# Fitting an antibody to the helices and loops of an MmcQ/YjbR protein

This site on the MmcQ/YjbR family DNA-binding protein of Enterococcus diestrammenae mixes acidic and small polar side chains with phenylalanines, spread mainly over helices and loops. A binder has to cover the greasy patches while replacing the water that the polar groups give up.

The target sequence is: MLQRAVVSEYISTNFGTSEDFLFEKHPSFGVFRHPISGKWFGVLMEIPRRKLYVSEADDEDIVILNVKINPELGEILRNKPGIYAAYHMNKQHWVSLDLSQLSELSEVVQLVEDSFKLTR

The starting antibody Fv is: VH: EVQLVESGGGVVQPGGSLRLSCAASGFTINKYLMHWVRQAPGKGLEWVSVIAGTVGPTYYADSVKGRFSISRDDSKNSLYLQMNSLRTEDTALYYCAKQGYHVIKPRGTVQHFMDVWGQGTTVTVSS VL: QSVLTQPPSASGTPGQRVTISCSGSSSNIGRNYVNWYQQLPGTAPKLLIYSNNKRPSGVPDRFSGSKSGTSASLAISGLQSEDEADYYCAAYGGVLRYVFGGGTKLTVL

Here is the predicted structure of the unmutated complex.
């Protein structure tokens, strides 16, 4: 299980930014933005499981990371364990990573780097 | 013990160049955001530049963009600021600073601040 | 010009409570945490308050911070002569958006 703080610190340290908390009603929603353009390249959110999983009775909260993707790769990415159609954001251009289903920071690294490049 | 020691300041003429160094001890420099912050005589703190982790980008204040270059040497655990085309308004005490963090429980949100500062090195640009 | 506005000076007598304001906007203080730095004469800045109202180890509890809307405040109760320093607020919104206030020179009378 990949911890929120580990992911947040990795992104901050390697991309020179920090979580921007834009939403009063969602204080756990942290947005990573390009320092100059302000474009979003990552979003950490604590959400109920039912928001991501189709047939979910358990309302336990999970932490997800949304990243921008090349939409031509979307089908392949969404077939990987822990990667789903984005919560809250455009599902063609974004995916949600369920951090509870990820074991290694290395799977997050490449997706974040790609998102950063796509959103520059 | 975590420490930052700046060096390389001095007196230079307008249009000149100078290279500042910051030696870090007690931590690995490429695991943290590293900053240069300056303070003109009798003035407040002004952020100058930051370098991100192992592959990370560099960012600059508009007042120095195109003239200053931040870099680091991981083998020497040292941060550098190359200053070119110096102007009299660049006269200041230059600090290097480490960005630290705190994890807010139970949510796991991360908050950042400059937790360690060096003592600074003085740059004077005068004719 | 500083994005975060502080009064240029403040003063008090020993034992009094002094507050130092920091005014920002919805893009910085309004949705992000505020830090405060103390700079004693002739020394480097030192972290005084982080995450709006938290104190690092070694900072006396007579220093406190608060945030409301787009403004923040540093309060010093039981003012002492060694509190005479410059005080800076800073706010986060990304690396280039990490800005310092203009600073407040606190004089202890």

Every structure here, like every gain, loss or tie, is a computed estimate rather than a measurement. Numbering runs sequentially along each chain, without an antibody scheme. Binder residues are marked VH or VL, and unmarked residues belong to the target. Each candidate is built on the best so far, called the working design, and compared with it.

## 1. VH Y101R and VH G108R

In CDR-H3, VH Tyr101 rests against Glu9, while VH Gly108 grazes Arg4 and Ala5. With both changed to arginine, the model finds binding far less likely. No reliable pose emerges, though added bulk and positive charge near Arg4 may be unwelcome.

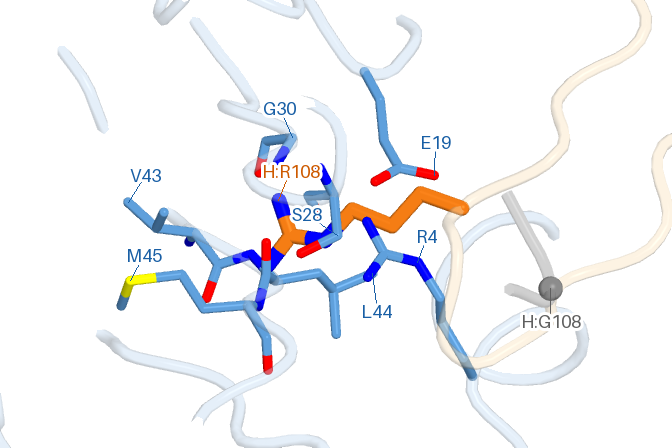
VH G108R is overlaid on the earlier pose near Arg4, Glu19 and Ser28, with the old residue gray, the new one orange and the target blue. In every panel, a dashed line is a polar contact in that particular model; a bond that most other predictions lack is treated as absent in the text.

## 2. VH N30T and VH G53T

VH Asn30 in CDR-H1 brushes Thr13, with which VH Gly53 in CDR-H2 shares a backbone hydrogen bond. This candidate is much less likely to bind, by the model. Its placement is uncertain; perhaps a beta-branched threonine distorts the backbone needed for that bond.

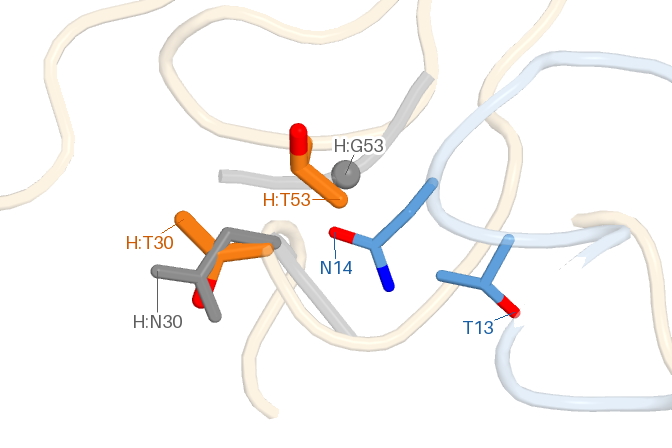
VH G53T and VH N30T are laid onto the earlier pose beside Thr13 and Asn14.

## 3. VH Y59I and VH G108P

VH Tyr59 in CDR-H2 hydrogen-bonds to the Phe15 backbone and lies against Gly16 and Pro35; VH Gly108 skims Arg4 and Ala5. Predicted binding becomes far less likely, with no dependable pose. Isoleucine cannot supply tyrosine's hydroxyl, and proline restricts the loop, so either could be responsible.

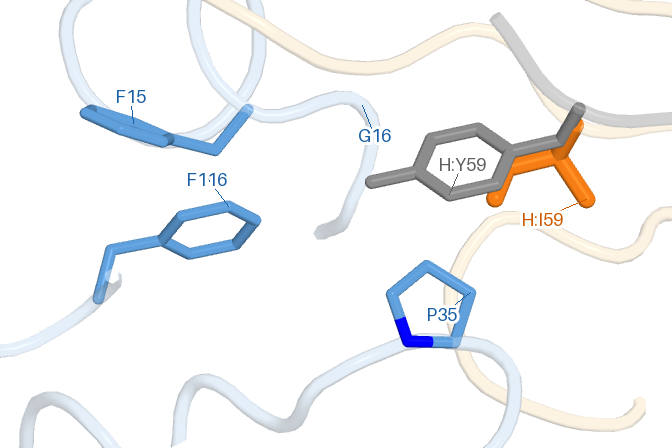
VH Y59I is superimposed on the earlier pose with Phe15, Gly16 and Pro35.

## 4. VH V110K and VL V95Y

VH Val110 in CDR-H3 sits against Ala5 and Ser8, and VL Val95 in CDR-L3 against Gly16. The model rates the pair much less likely to bind and cannot place it securely. Both valines meet small residues, suggesting close approaches with little room for larger side chains.

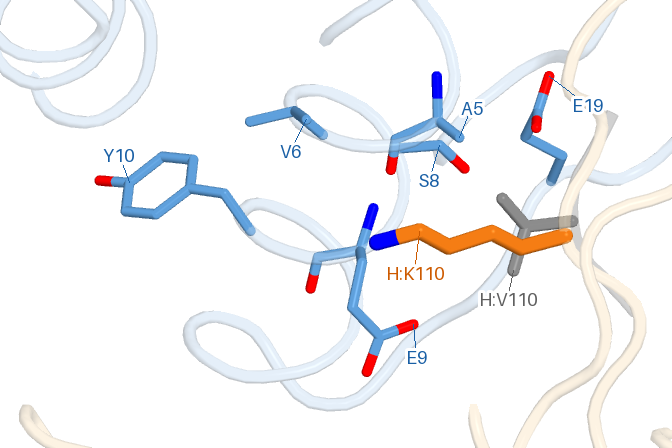
VH V110K appears on the earlier pose near Ala5, Ser8 and Glu9.

## 5. VH Y32H and VH G53A

Both positions face Thr13, VH Tyr32 glancingly and VH Gly53 through its backbone hydrogen bond. The candidate is more likely to bind, by the model, and becomes the working design.

VH Ala53 keeps the bond and adds packing against Thr13, while VH His32 remains peripheral. Elsewhere, VH Arg107 gains Pro27, and VL Leu96 picks up Gly16 as VH Leu33 loses it. The new methyl plausibly fills a small gap, although the two edits cannot be separated.

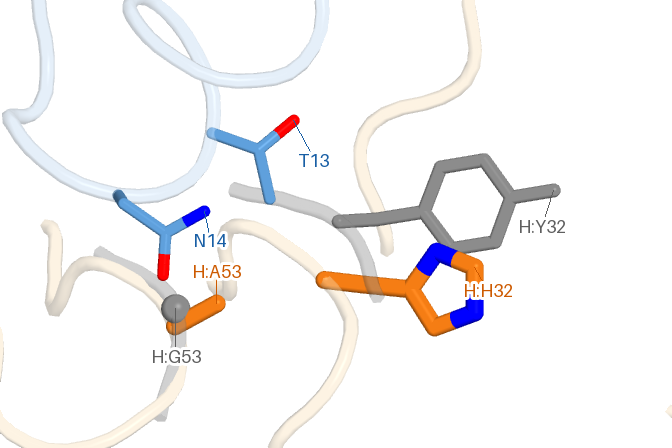
VH G53A and VH Y32H are shown with Thr13 and Asn14.

## 6. VH L33I and VH Y59N

VH Leu33 in CDR-H1 leans on Thr13, and VH Tyr59 spans Phe15, Gly16 and Pro35. Binding is now far less likely in the model, and the pose is unresolved. Asparagine may be too short to reach the Phe15 backbone, and isoleucine's earlier branch may fit Thr13 poorly.

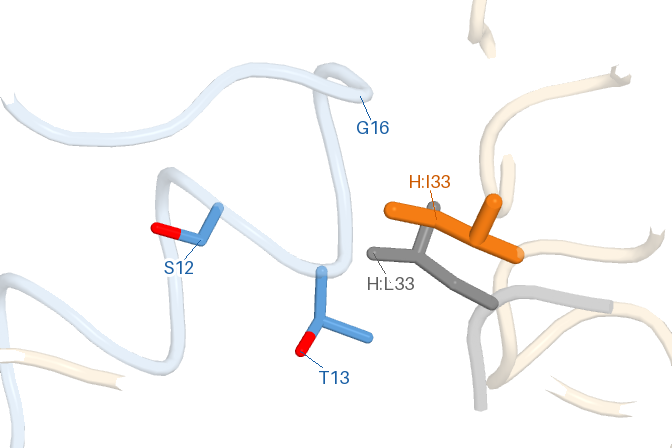
VH L33I is shown near Ser12, Thr13 and Gly16.

## 7. VH L33F and VH P57Y

Aromatic rings replace VH Leu33, which contacts Thr13, and VH Pro57, which meets Phe15 from CDR-H2. The computed chance of binding drops sharply. Without a trustworthy pose, crowding by either ring is only a guess.

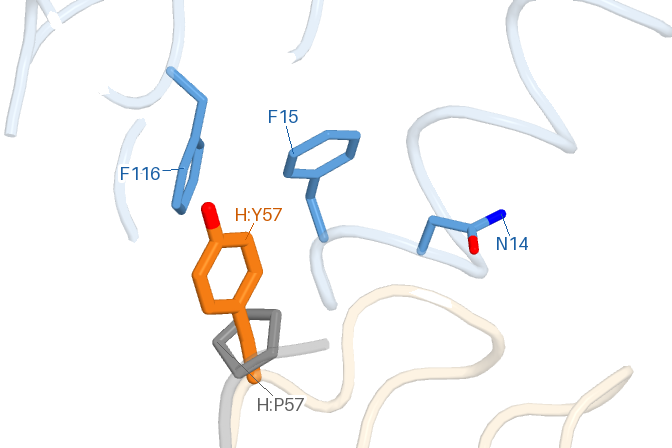
VH P57Y is overlaid on the earlier pose beside Asn14, Phe15 and Phe116.

## 8. VH A53Y and VH Y59F

VH Ala53 nestles against Thr13 and bonds to its backbone, while VH Tyr59 bonds to that of Phe15. By the model, this combination is far less likely to bind. No convincing complex forms. Losing the hydroxyl at VH 59 is a plausible cost, but a rigid ring at VH 53 could also interfere.

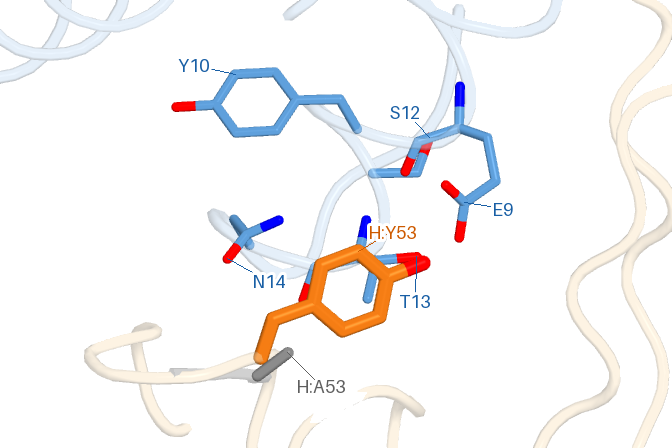
VH A53Y is placed on the earlier pose near Glu9, Thr13 and Asn14.

## 9. VH R107N and VH T109S

In CDR-H3, VH Arg107 lies along Pro27 and Ser28, and VH Thr109 touches Phe21. Shortening both makes predicted binding much less likely. The pose is uncertain, but asparagine gives up reach and charge, and serine lacks a methyl that probably suits the phenyl ring.

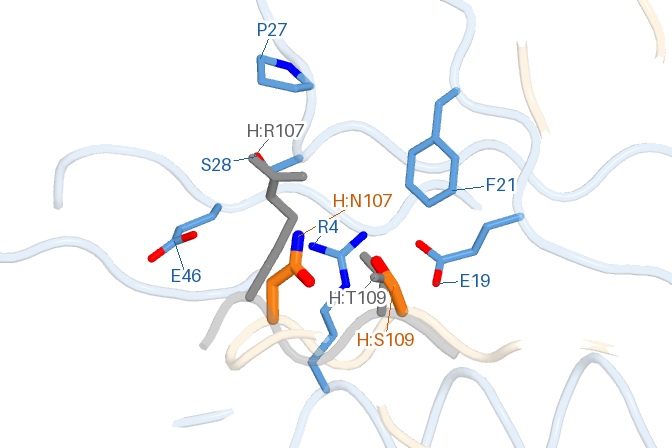
VH R107N and VH T109S are laid onto the earlier pose with Phe21, Pro27, Ser28 and Glu46.

## 10. VH K31T and VL R97Q

VH Lys31 in CDR-H1 only brushes Thr13, and VL Arg97 in CDR-L3 has no lasting target contact. The model judges this candidate more likely to bind, so both edits are carried forward.

Neither new side chain adds a contact. Instead, VH His112 gains hydrogen bonds to Glu9 and Ser18, and Gly16 passes from VL Leu96 back to VH Leu33. Removing two positive charges may let the loops settle differently, but the edited residues' own contacts do not explain the gain.

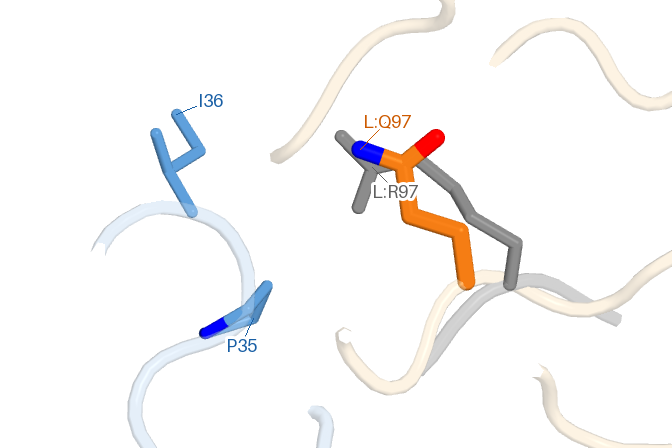
VL R97Q is shown with Pro35 and Ile36.

## 11. VH T31R and VH V110T

VH Thr31 grazes Thr13, while VH Val110 covers Ala5 and Ser8. The result is far less likely to bind, by the model, and lacks a reliable pose. Threonine resembles valine in shape, so burying its hydroxyl may be the trouble; so may restoring positive charge at VH 31.

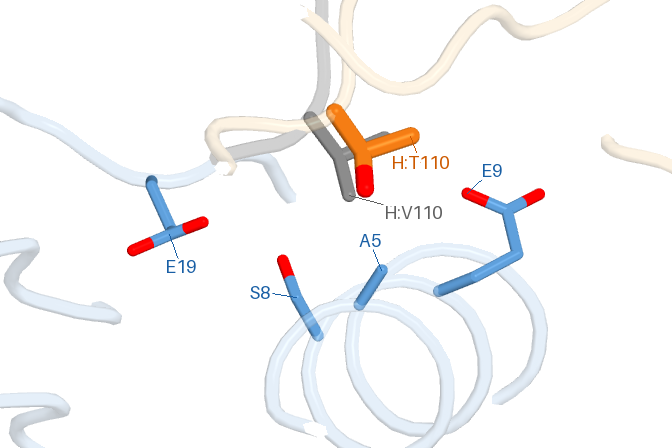
VH V110T is superimposed on the earlier pose near Ala5, Ser8 and Glu9.

## 12. VH L33F and VL N32R

VH Leu33 now contacts Thr13 and Gly16, and VL Asn32 in CDR-L1 skirts Glu19, Asp20 and Phe21. Modelled binding becomes much less likely, with no settled placement. A second large loss involving VH L33F hints that the ring is too bulky, though it is never tested alone.

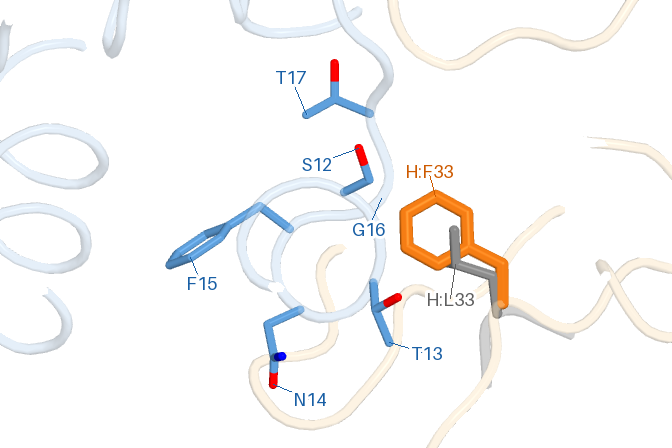
VH L33F appears on the earlier pose beside the stretch from Ser12 to Thr17.

## 13. VH R107N and VL L96S

VH Arg107 rests on Pro27 and Ser28, while VL Leu96 in CDR-L3 just reaches Pro35. The model finds this candidate less likely to bind. VH Asn107 only skims Arg4, Ser28 and Glu46, VL Ser96 has no stable partner, and VH Leu33 loses Gly16. The shorter, polar side chains probably leave too little packing.

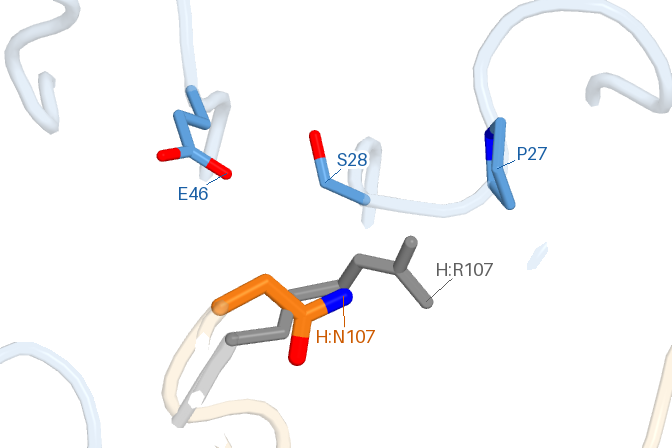
VH R107N is shown with Pro27, Ser28 and Glu46.

## 14. VH R107N and VH V110N

Asparagines replace VH Arg107, against Pro27 and Ser28, and VH Val110, against Ala5 and Ser8. Binding is predicted to be far less likely, and no firm pose results. The loss exceeds that of the previous candidate, which shares VH R107N, suggesting that a polar amide suits VH 110 poorly.

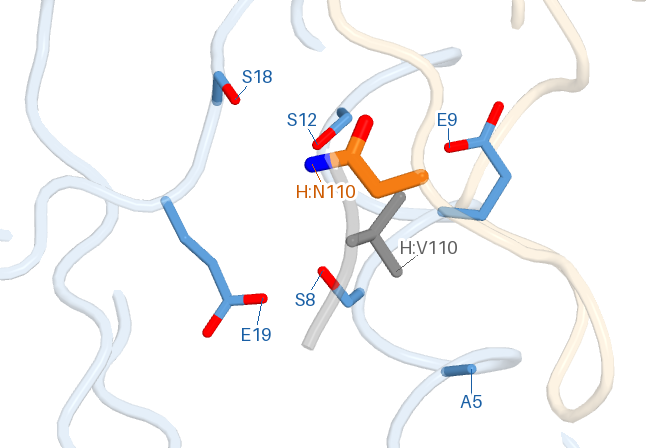
VH V110N is overlaid on the earlier pose near Ala5, Ser8 and Ser12.

## 15. VH P57L and VH T109I

Each position meets a phenylalanine: VH Pro57 touches Phe15, and VH Thr109 touches Phe21. By the model, the pair is more likely to bind, and both edits join the working design.

VH Leu57 reaches Phe116 as well as Phe15, and VH Ile109 stays on Phe21. VH Arg107 trades Pro27 for a salt bridge with Glu46, VL Leu96 gains Gly16 and Thr17, and VH Ala52 loses Phe15. Fuller hydrophobic cover of the rings is the likely benefit, from either edit or both.

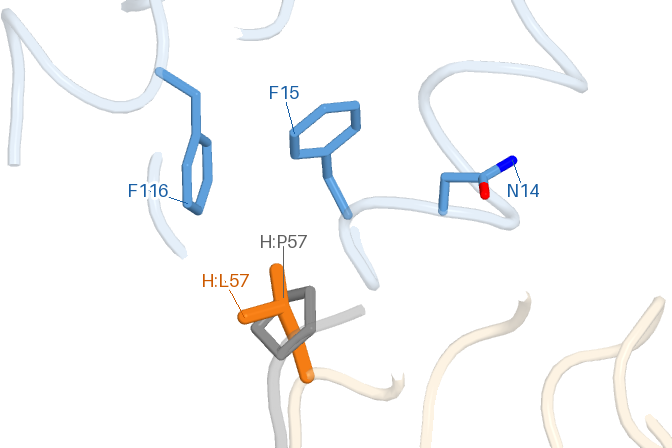
VH P57L is shown with Asn14, Phe15 and Phe116.

## 16. VH A53R and VL G93T

VH Ala53 holds Thr13 through packing and a backbone bond; VL Gly93 in CDR-L3 makes no persistent contact. The model finds binding about equally likely, and the working design stays.

VH Arg53 keeps both interactions and reaches Asn14, while the VH Thr54 hydrogen bond to Asn14 becomes one between backbones. VH Ala52 regains Phe15 and VL Tyr92 meets Ser18, but VL Leu96 releases Gly16 and Thr17. These shifts may cancel, and size alone seems no barrier at VH 53.

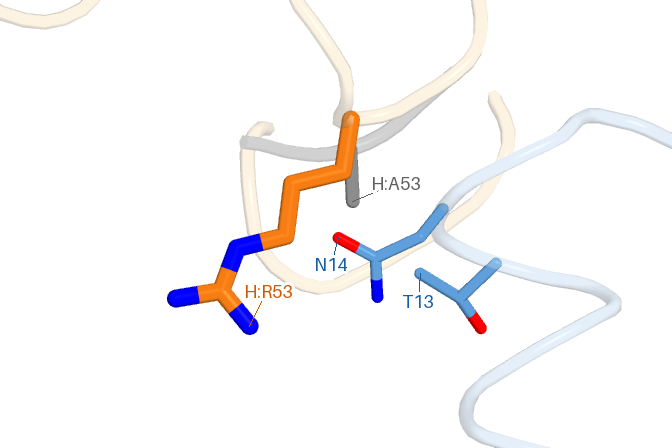
VH A53R is shown beside Thr13 and Asn14.

## 17. VH Y59K and VL L96D

VH Tyr59 bonds to the Phe15 backbone and covers Gly16 and Pro35, while VL Leu96 lies on Gly16 and Thr17. With charges at both positions, the design is far less likely to bind, by the model. Each new residue merely grazes Pro35, so the lost hydrogen bond and packing probably account for the drop.

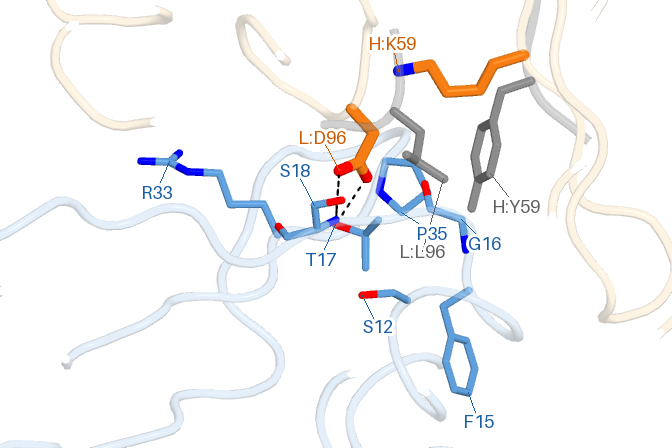
VH Y59K and VL L96D are shown with Phe15, Gly16, Thr17 and Pro35.

## What this target wants

Candidate 15 is the best overall, and the model rates it far more likely to bind than the start. It carries K31T, Y32H, G53A, P57L and T109I in VH, and R97Q in VL.

Its sequence is: VH: EVQLVESGGGVVQPGGSLRLSCAASGFTINTHLMHWVRQAPGKGLEWVSVIAATVGLTYYADSVKGRFSISRDDSKNSLYLQMNSLRTEDTALYYCAKQGYHVIKPRGIVQHFMDVWGQGTTVTVSS VL: QSVLTQPPSASGTPGQRVTISCSGSSSNIGRNYVNWYQQLPGTAPKLLIYSNNKRPSGVPDRFSGSKSGTSASLAISGLQSEDEADYYCAAYGGVLQYVFGGGTKLTVL

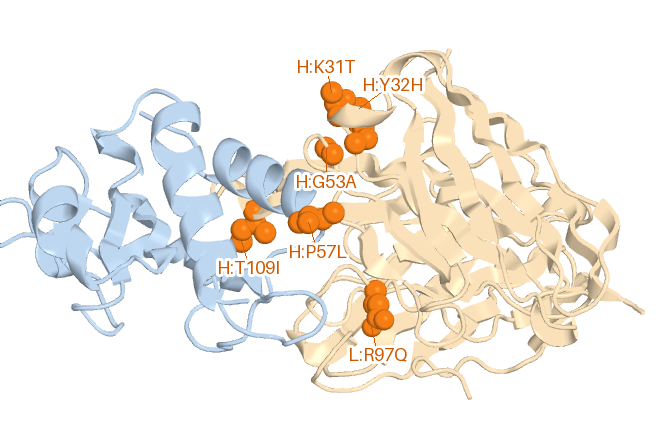
The final complex is shown with the target pale blue, the binder pale orange and the side chains that differ from the start as orange spheres.

The predictions favor a binder that hydrogen-bonds to the target's backbone and covers its phenylalanines with aliphatic side chains. In CDR-H2, that means VH Ala53 against Thr13, VH Leu57 across Phe15 and Phe116, and VH Tyr59 offering both ring and hydroxyl. In CDR-H3, it means VH Ile109 on Phe21, compact, nonpolar VH Val110 on Ala5 and Ser8, and VH His112 bonding to Glu9 and Ser18. VH Leu33 and VL Leu96 add packing, while VH Arg107 and the unedited VL Arg31 pair with Glu46 and Asp20, respectively.

They disfavor candidates that replace VH Tyr59, reshape VH Leu33, shorten VH Arg107, give up VH Gly108 or make VH 110 polar. Because every edit comes with a partner, these preferences remain inferences about individual positions.